Client: The target is a DUF4440 domain-containing protein from the Sinorhizobium/Ensifer group.

Target sequence: MTDTQPATFDQVLADLINGQIEQRHTNELRAILSTGNEITMHGSFTVGRDFIIYKTSKDNTGKWAMTPFAHIVQLVI

Starting minibinder sequence: SRRRVLEVLRFLRRFLAERGIELNPPYSRPEATLRRFAKSAIRYLRREYGEKNPADDRELRRHQRRLDQ

Computed backbone of the complex, before any changes:
């Protein structure tokens, strides 16, 4: 890694999410939203440049959700 | 305008809901942030759905143009 510029929050968040996905494909991720609400995101994950798509529950009948990185103020790892 | 961006976000919510995806829109964020997300989301959806379905692509392009104005 040769990039010496400070990372933006979105870049740090994307790197953390991608790292977790690479290590554990079915991991849960918890996040605090800009509304103050806490959410639990379940794999499978699709990570865009500034959003994440995930399941809202563990089972395969759970709904999918898309949450922009701009809505996430903190990951709980 | 902010109203136009919000209208595109409502479209995105409906488009995604029809495909089983619930959008968690950050309505409280600044207009520039919402616009950036909406543009990014439309690009993704055009790649994921629009390439396979011309009607979807046409609809997505319509709203993409609204963000450019």
């Amino acid at each position: 890694m040769t990039d010496t510029q400070p990372a933006t929050f979105d870049q740090v968040l994307a790197d953390l999410i991608n790292g977790q996905i690479e290590q554990r494909h079915t991991n849960e991720l918890r996040a605090i939203l800009s509304t103050g609400n806490e959410i639990t995101m379940h794999g499978s994950f699709t990570v865009g440049r500034d959003f994440i798509i995930y399941k809202t529950s563990k089972d395969n009948t759970g709904k999918w959700a898309m949450t922009p990185f701009a809505h996430i103020v903190q990951l709980v790892i | 305008s902010r109203r136009r961006v919000l209208e595109v976000l409502r479209f995105l919510r409906r488009f995604l809901a029809e495909r089983g995806i619930e959008l968690n829109p950050p309505y409280s964020r600044p207009e520039a942030t919402l616009r950036r997300f909406a543009k990014s989301a439309i690009r993704y959806l055009r790649r994921e759905y629009g390439e396979k379905n011309p009607a979807d692509d046409r609809e997505l392009r319509r709203h993409q143009r609204r963000l450019d104005q």

Consultant: All structures and binding effects here are computed predictions, not experimental measurements.

Client: The first variant is p.Tyr44Phe. In the binder's second helix, Tyr44 rests against target Phe51, Ile53 and Met66. What happens?

Consultant: Predicted binding is essentially unchanged, so the starting design remains our template, the best so far. Phenylalanine keeps those contacts and adds target Thr46, while binder Arg29 loses a hydrogen bond. The hydroxyl seems dispensable.

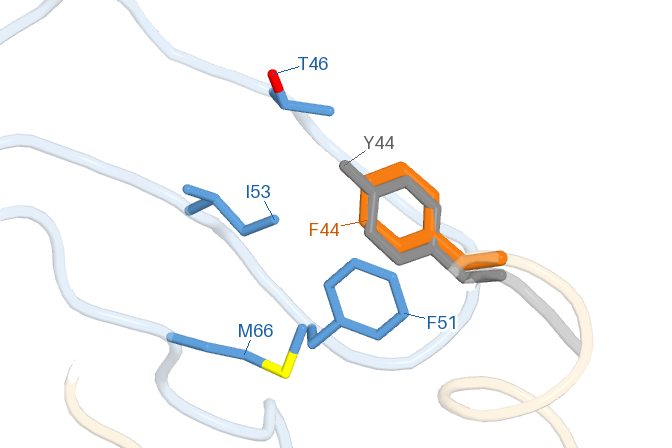
Mutation p.Tyr44Phe, with the old side chain gray, the new one orange, and target Thr46, Phe51, Ile53 and Met66 blue. Each close-up shows one of several predicted models, with close polar atoms joined by dashes; the text counts only contacts that most of the models share.

Client: And p.Glu22Phe? This loop glutamate forms backbone hydrogen bonds with target Trp64 and Met66.

Consultant: This variant is predicted to bind more tightly and becomes the template. Phe22 keeps those bonds and covers target Ala65, plausibly burying nonpolar surface. Nearby, binder Leu23 and Pro26 gain contacts, and Asn24 switches its backbone bond from target Met66 to His71.

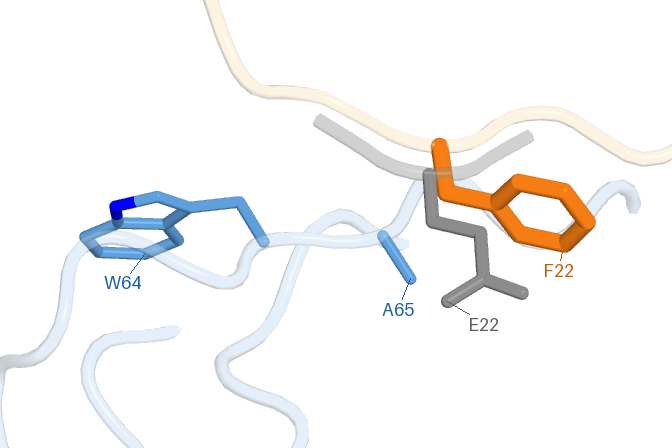
Mutation p.Glu22Phe beside target Trp64 and Ala65.

Client: What about p.Tyr44Met? The tyrosine now touches target Thr46, Phe51 and Ile53.

Consultant: The modelled interaction gets much weaker, with no reliable placement of the binder. A flexible chain probably cannot replace the broad ring.

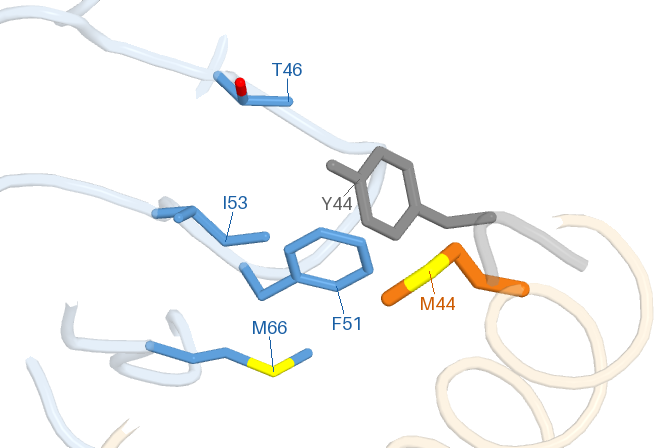
Mutation p.Tyr44Met among target Thr46, Phe51, Ile53 and Met66.

Client: Next come p.Asn24Leu and p.Ser40Gln together. Loop Asn24 bonds through its backbone to target His71, and Ser40, in helix two, hydrogen-bonds to target Asp50.

Consultant: The pair is predicted to bind far more weakly. Leu24 keeps its bond and leans on His71, while Gln40 meets target Arg49 and Asp50 without serine's hydrogen bond. That loss may matter, but neither mutation is isolated.

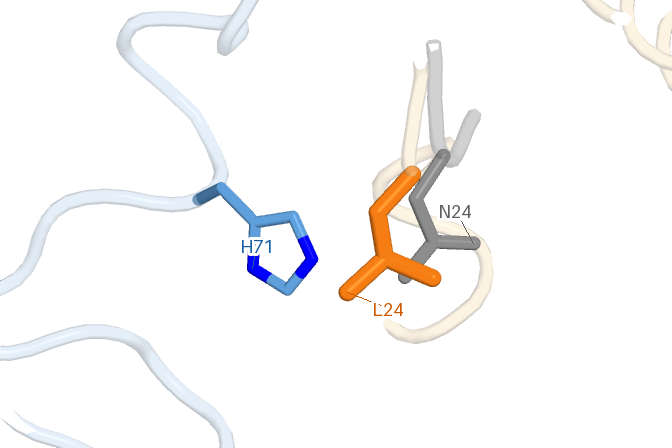
Mutation p.Asn24Leu beside target His71.

Client: How does p.Tyr44Ala fare, replacing the ring that meets target Thr46, Phe51 and Ile53?

Consultant: Predicted binding is much weaker, and no convincing complex emerges. Since phenylalanine is tolerated but methionine and alanine are not, this patch appears to need an aromatic ring.

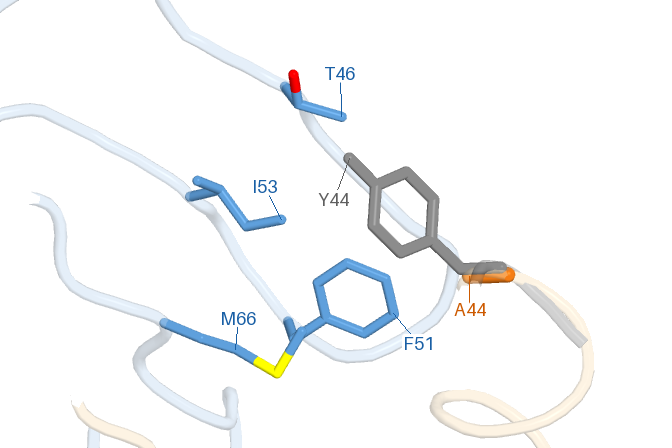
Mutation p.Tyr44Ala overlaid on the template's pose, with target Thr46, Phe51, Ile53 and Met66.

Client: Consider p.Arg36Ser with p.Gln64Leu. Arg36 in helix two grazes target Asp50; Gln64 in helix three has no lasting target contact.

Consultant: The modelled interaction gets stronger, and both mutations enter the template. Ser36 hydrogen-bonds to target Arg49 through backbone and side chain, binder Arg43 no longer sits near that arginine, and Leu64 stays off the interface. Less repulsion between positive charges may help, though the mutations' contributions cannot be separated.

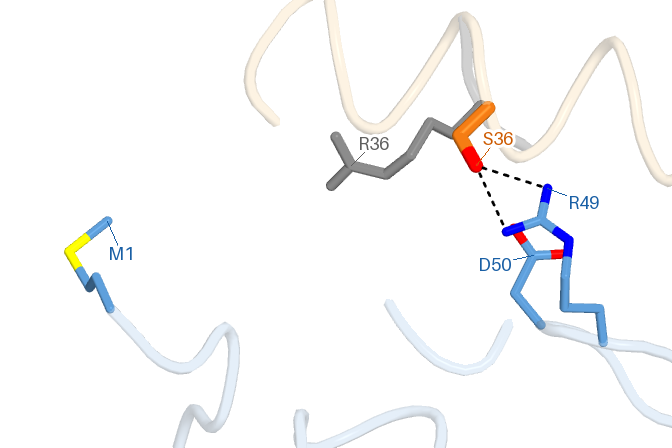
Mutation p.Arg36Ser with target Met1, Arg49 and Asp50.

Client: What does p.Arg29Leu do? This loop arginine lies against target Ala70.

Consultant: It is predicted to bind more weakly. Leucine still meets Ala70, but the loop's contacts rearrange: despite gains at binder Phe22 and Asn24, Leu23 and Pro26 lose target Pro68, which may be the cost.

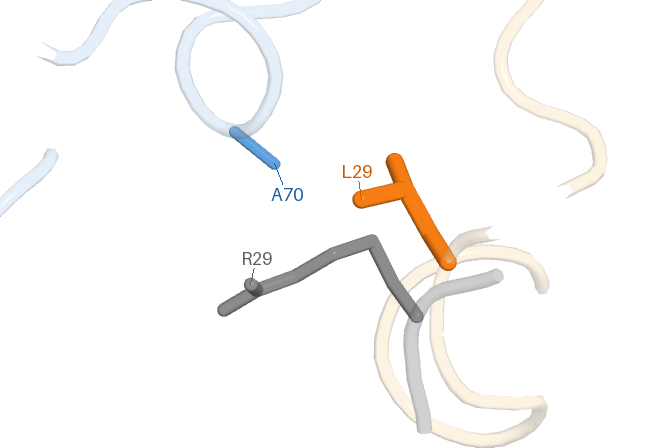
Mutation p.Arg29Leu beside target Ala70.

Client: And p.Ile21Phe, where the loop isoleucine nestles against target Trp64, Ala65 and Met66?

Consultant: The modelled interaction weakens sharply. Phenylalanine keeps Trp64 and reaches target Ile53 but gives up Ala65 and Met66, suggesting that shape matters more here than hydrophobic bulk.

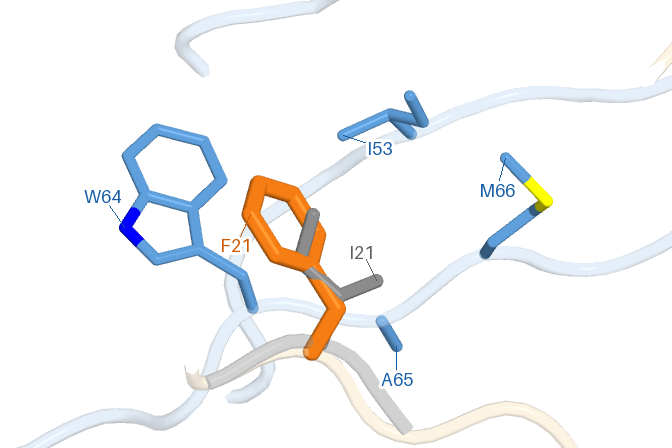
Mutation p.Ile21Phe with target Ile53, Trp64, Ala65 and Met66.

Client: One loop variant combines p.Gly20Met, p.Asn24Thr and p.Pro26Asn. Gly20 skims target Trp64, Asn24 bonds to target His71, and Pro26 touches target Pro68 and Ala70.

Consultant: Much weaker binding is predicted. Met20 remains peripheral, Thr24 bonds to target Met66 and Thr67, and Asn26 to target Ser34 and His71. However, binder Ser36 loses its bonds to target Arg49. Removing proline might loosen the loop, but no single mutation can be blamed.

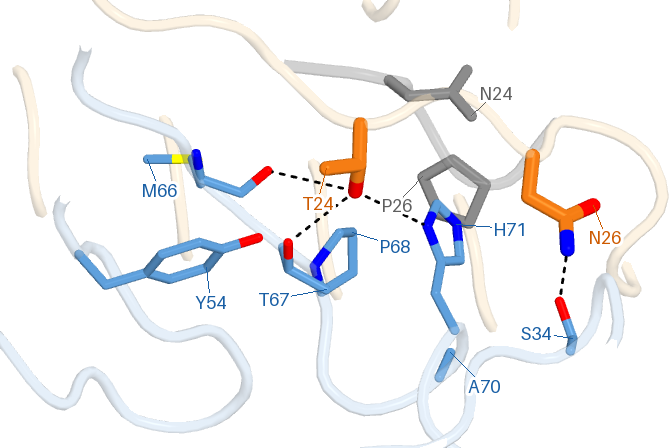
Mutations p.Asn24Thr and p.Pro26Asn near target Ser34, Met66, Thr67, Pro68, Ala70 and His71.

Client: What of p.Phe37Arg? This ring in helix two contacts target Asp50, Phe51, Met66 and Pro68.

Consultant: The variant is predicted to bind far more weakly, and its position on the target is uncertain. Arginine probably forces a charge into a largely nonpolar site.

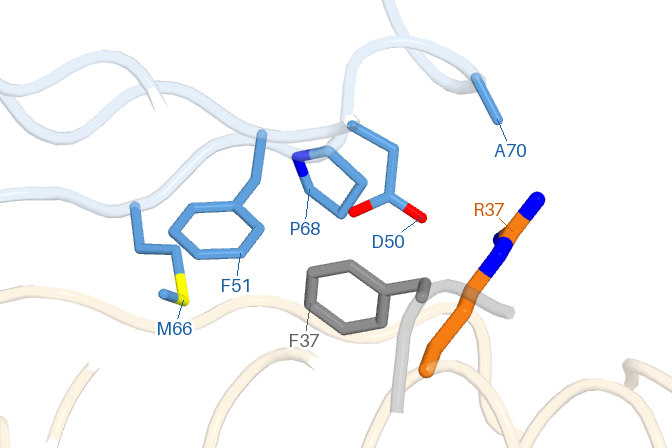
Mutation p.Phe37Arg among target Asp50, Phe51, Met66, Pro68 and Ala70.

Client: Suppose p.Phe22Glu restores the original loop residue. In this template, Phe22 has just its backbone bonds to target Trp64 and Met66.

Consultant: The modelled interaction gets weaker. Glutamate makes the same bonds, so the contacts don't explain the drop, though it agrees with the earlier preference for phenylalanine.

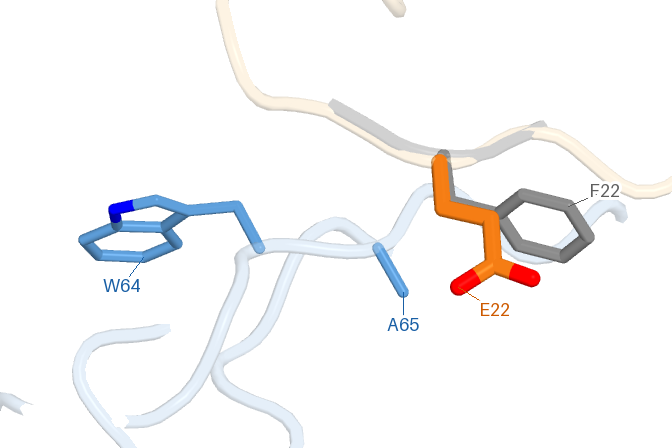
Mutation p.Phe22Glu beside target Trp64 and Ala65.

Client: How about p.Arg10Glu, p.Gly20Ala and p.Ser28Tyr? Neither Arg10 in helix one nor loop Ser28 steadily contacts the target, and Gly20 only brushes target Trp64.

Consultant: This combination is predicted to bind more tightly, and all three carry forward. Tyr28 lies against target His71 and hydrogen-bonds to it, to target Ser34 and to the backbone of target Ala70. Glu10 and Ala20 add no contacts, while binder Phe22 regains target Ala65 and Pro26 regains His71. Tyrosine's ring and hydroxyl plausibly suit this partly polar site, but its effect is not isolated.

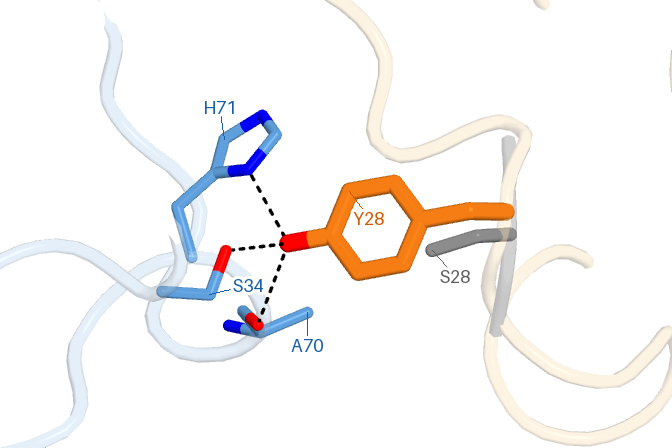
Mutation p.Ser28Tyr with target Ser34, Ala70 and His71.

Client: Then p.Leu23His? The loop leucine sits against target Met66 and Pro68.

Consultant: Predicted binding becomes much weaker, without a dependable bound arrangement. Polar histidine likely matches these nonpolar neighbours poorly.

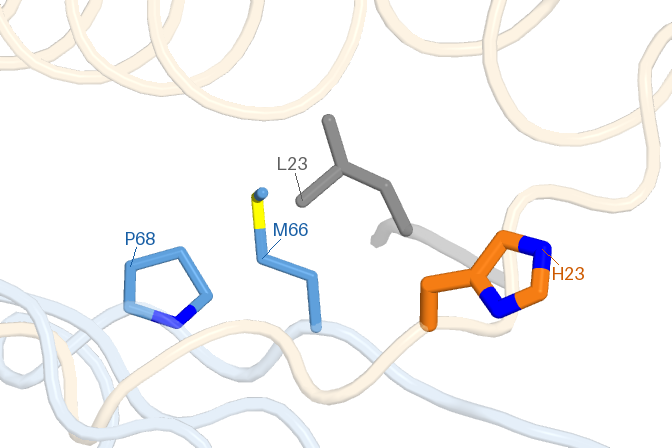
Mutation p.Leu23His overlaid on the template's pose, with target Met66 and Pro68.

Client: And p.Ser36Glu, at the helix serine that hydrogen-bonds to target Arg49?

Consultant: The modelled interaction gets far weaker, leaving the binding mode unresolved. Glutamate could attract Arg49, but it may be too long or be repelled by target Asp50.

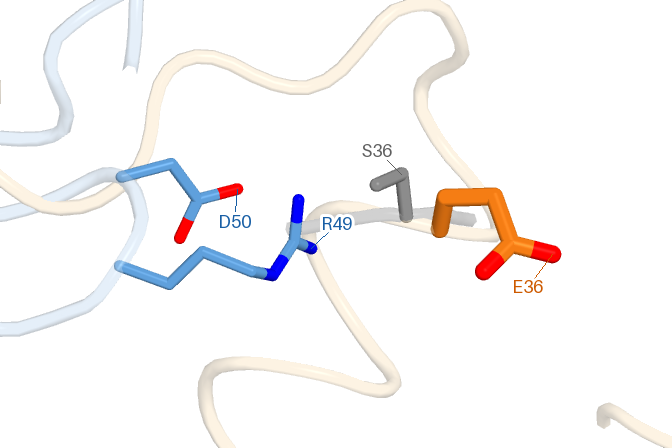
Mutation p.Ser36Glu superimposed on the template's pose, with target Arg49 and Asp50.

Client: What follows from p.Pro25Thr with p.Phe37Gly? Loop Pro25 hardly reaches target His71, while Phe37 covers target Phe51, Met66 and Pro68.

Consultant: This variant is predicted to bind much more weakly and has no trustworthy docked structure. Losing the ring is a likely cause, consistent with p.Phe37Arg, and glycine can destabilize helices. The proline mutation may also contribute.

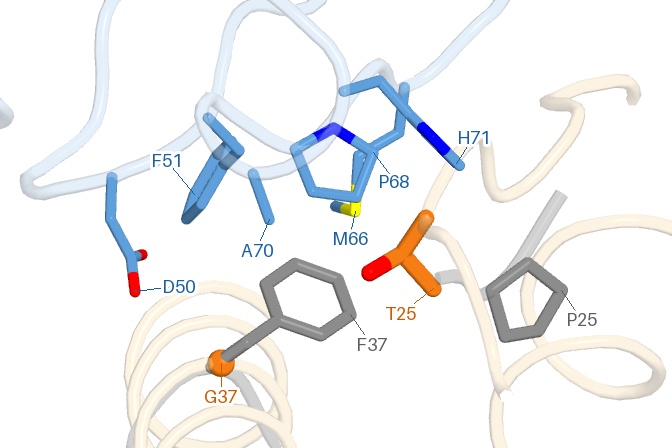
Mutations p.Phe37Gly and p.Pro25Thr overlaid on the template's pose, near target Phe51, Met66, Pro68 and His71.

Client: Take p.Leu16Tyr, p.Ile21Leu and p.Asn24Leu. Leu16 in helix one touches target Met66, Ile21 spans target Trp64 to Met66, and Asn24 bonds to target His71.

Consultant: Far weaker binding is predicted, with no clear fit to inspect. Altered shapes around Met66 may disrupt packing. Leu24 also appeared in an earlier weakened variant, but never alone, so the cause stays open.

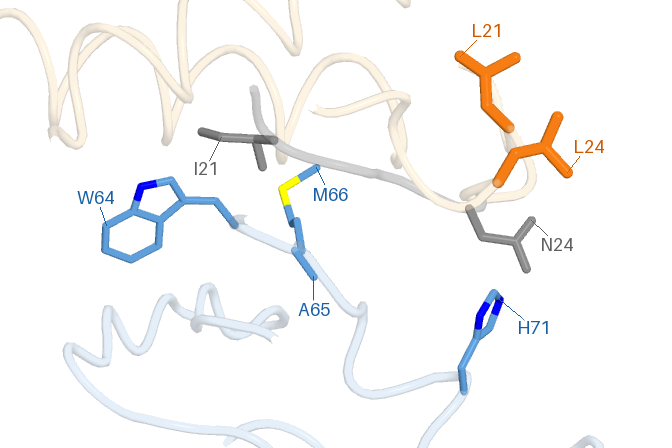
Mutations p.Asn24Leu and p.Ile21Leu with target Trp64, Ala65, Met66 and His71.

Client: What about p.Leu23Val, again at the leucine touching target Met66 and Pro68?

Consultant: The modelled interaction gets weaker, though less so than with histidine. Valine keeps both partners, but binder Phe22 loses target Ala65. The shorter chain probably fills the space less well.

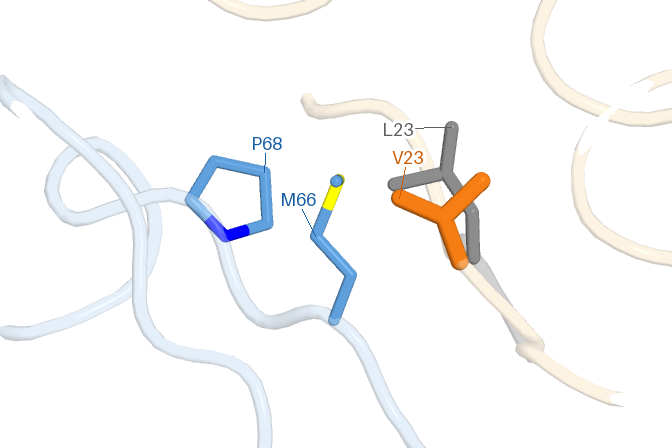
Mutation p.Leu23Val beside target Met66 and Pro68.

Client: And p.Thr33Leu, p.Ser36His and p.Ala41Ile in helix two? Thr33 grazes target Ala70, Ser36 bonds to target Arg49, and Ala41 lightly meets target Phe51 and Met66.

Consultant: The variant is predicted to bind much more weakly. Leu33 stays marginal, His36 trades Arg49 for a bond to target Asp50, and Ile41 presses on Met66. Binder Ile21 loses Met66 and Leu23 loses target Pro68, so the combined bulk may displace the loop.

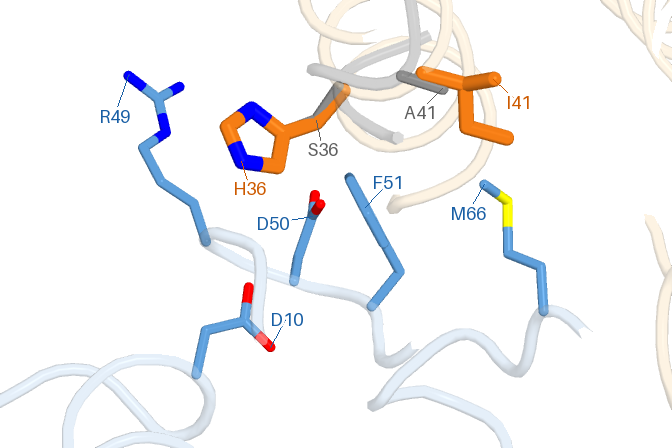
Mutations p.Ser36His and p.Ala41Ile near target Arg49, Asp50, Phe51 and Met66.

Client: Which design is best overall?

Consultant: The template carrying p.Arg10Glu, p.Gly20Ala, p.Glu22Phe, p.Ser28Tyr, p.Arg36Ser and p.Gln64Leu. It is predicted to bind far more tightly than the start, with a confidently modelled interface.

Final sequence: SRRRVLEVLEFLRRFLAERAIFLNPPYYRPEATLRSFAKSAIRYLRREYGEKNPADDRELRRHLRRLDQ

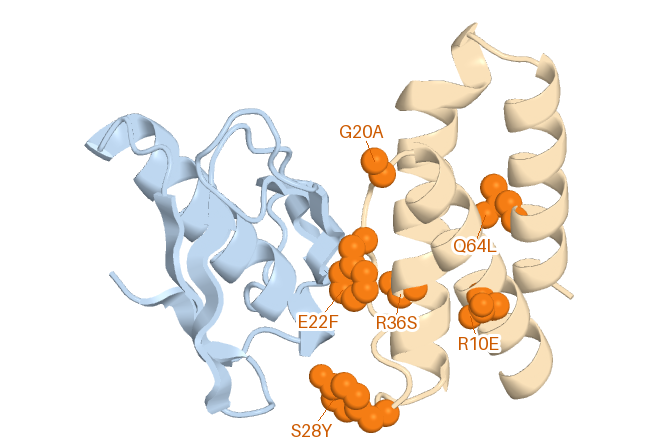
The final complex, with the target pale blue, the binder pale orange and side chains that differ from the start as orange spheres.

Client: So what does this target want from a binder?

Consultant: The predictions favor a loop whose backbone pairs with target Trp64 and Met66, with phenylalanine preferred over glutamate at binder position 22. Closely fitting nonpolar side chains, binder Leu16, Ile21, Leu23 and Phe37, surround target Met66, while tyrosine or phenylalanine at binder position 44 covers target Phe51 and Ile53.

At the polar edges, the favored design has small hydrogen-bonding residues, Ser36 and Ser40, facing target Arg49 and Asp50. Binder Asn24, Tyr28 and Arg29 bond around target Ala70 and His71, with binder Pro26 alongside. Most of these edge preferences rest on combined mutations and are less certain.

The predictions argue against removing the rings at binder positions 37 and 44, enlarging Ile21, making Leu23 shorter or polar, swapping Arg29 for leucine, or placing a long charged side chain at position 36.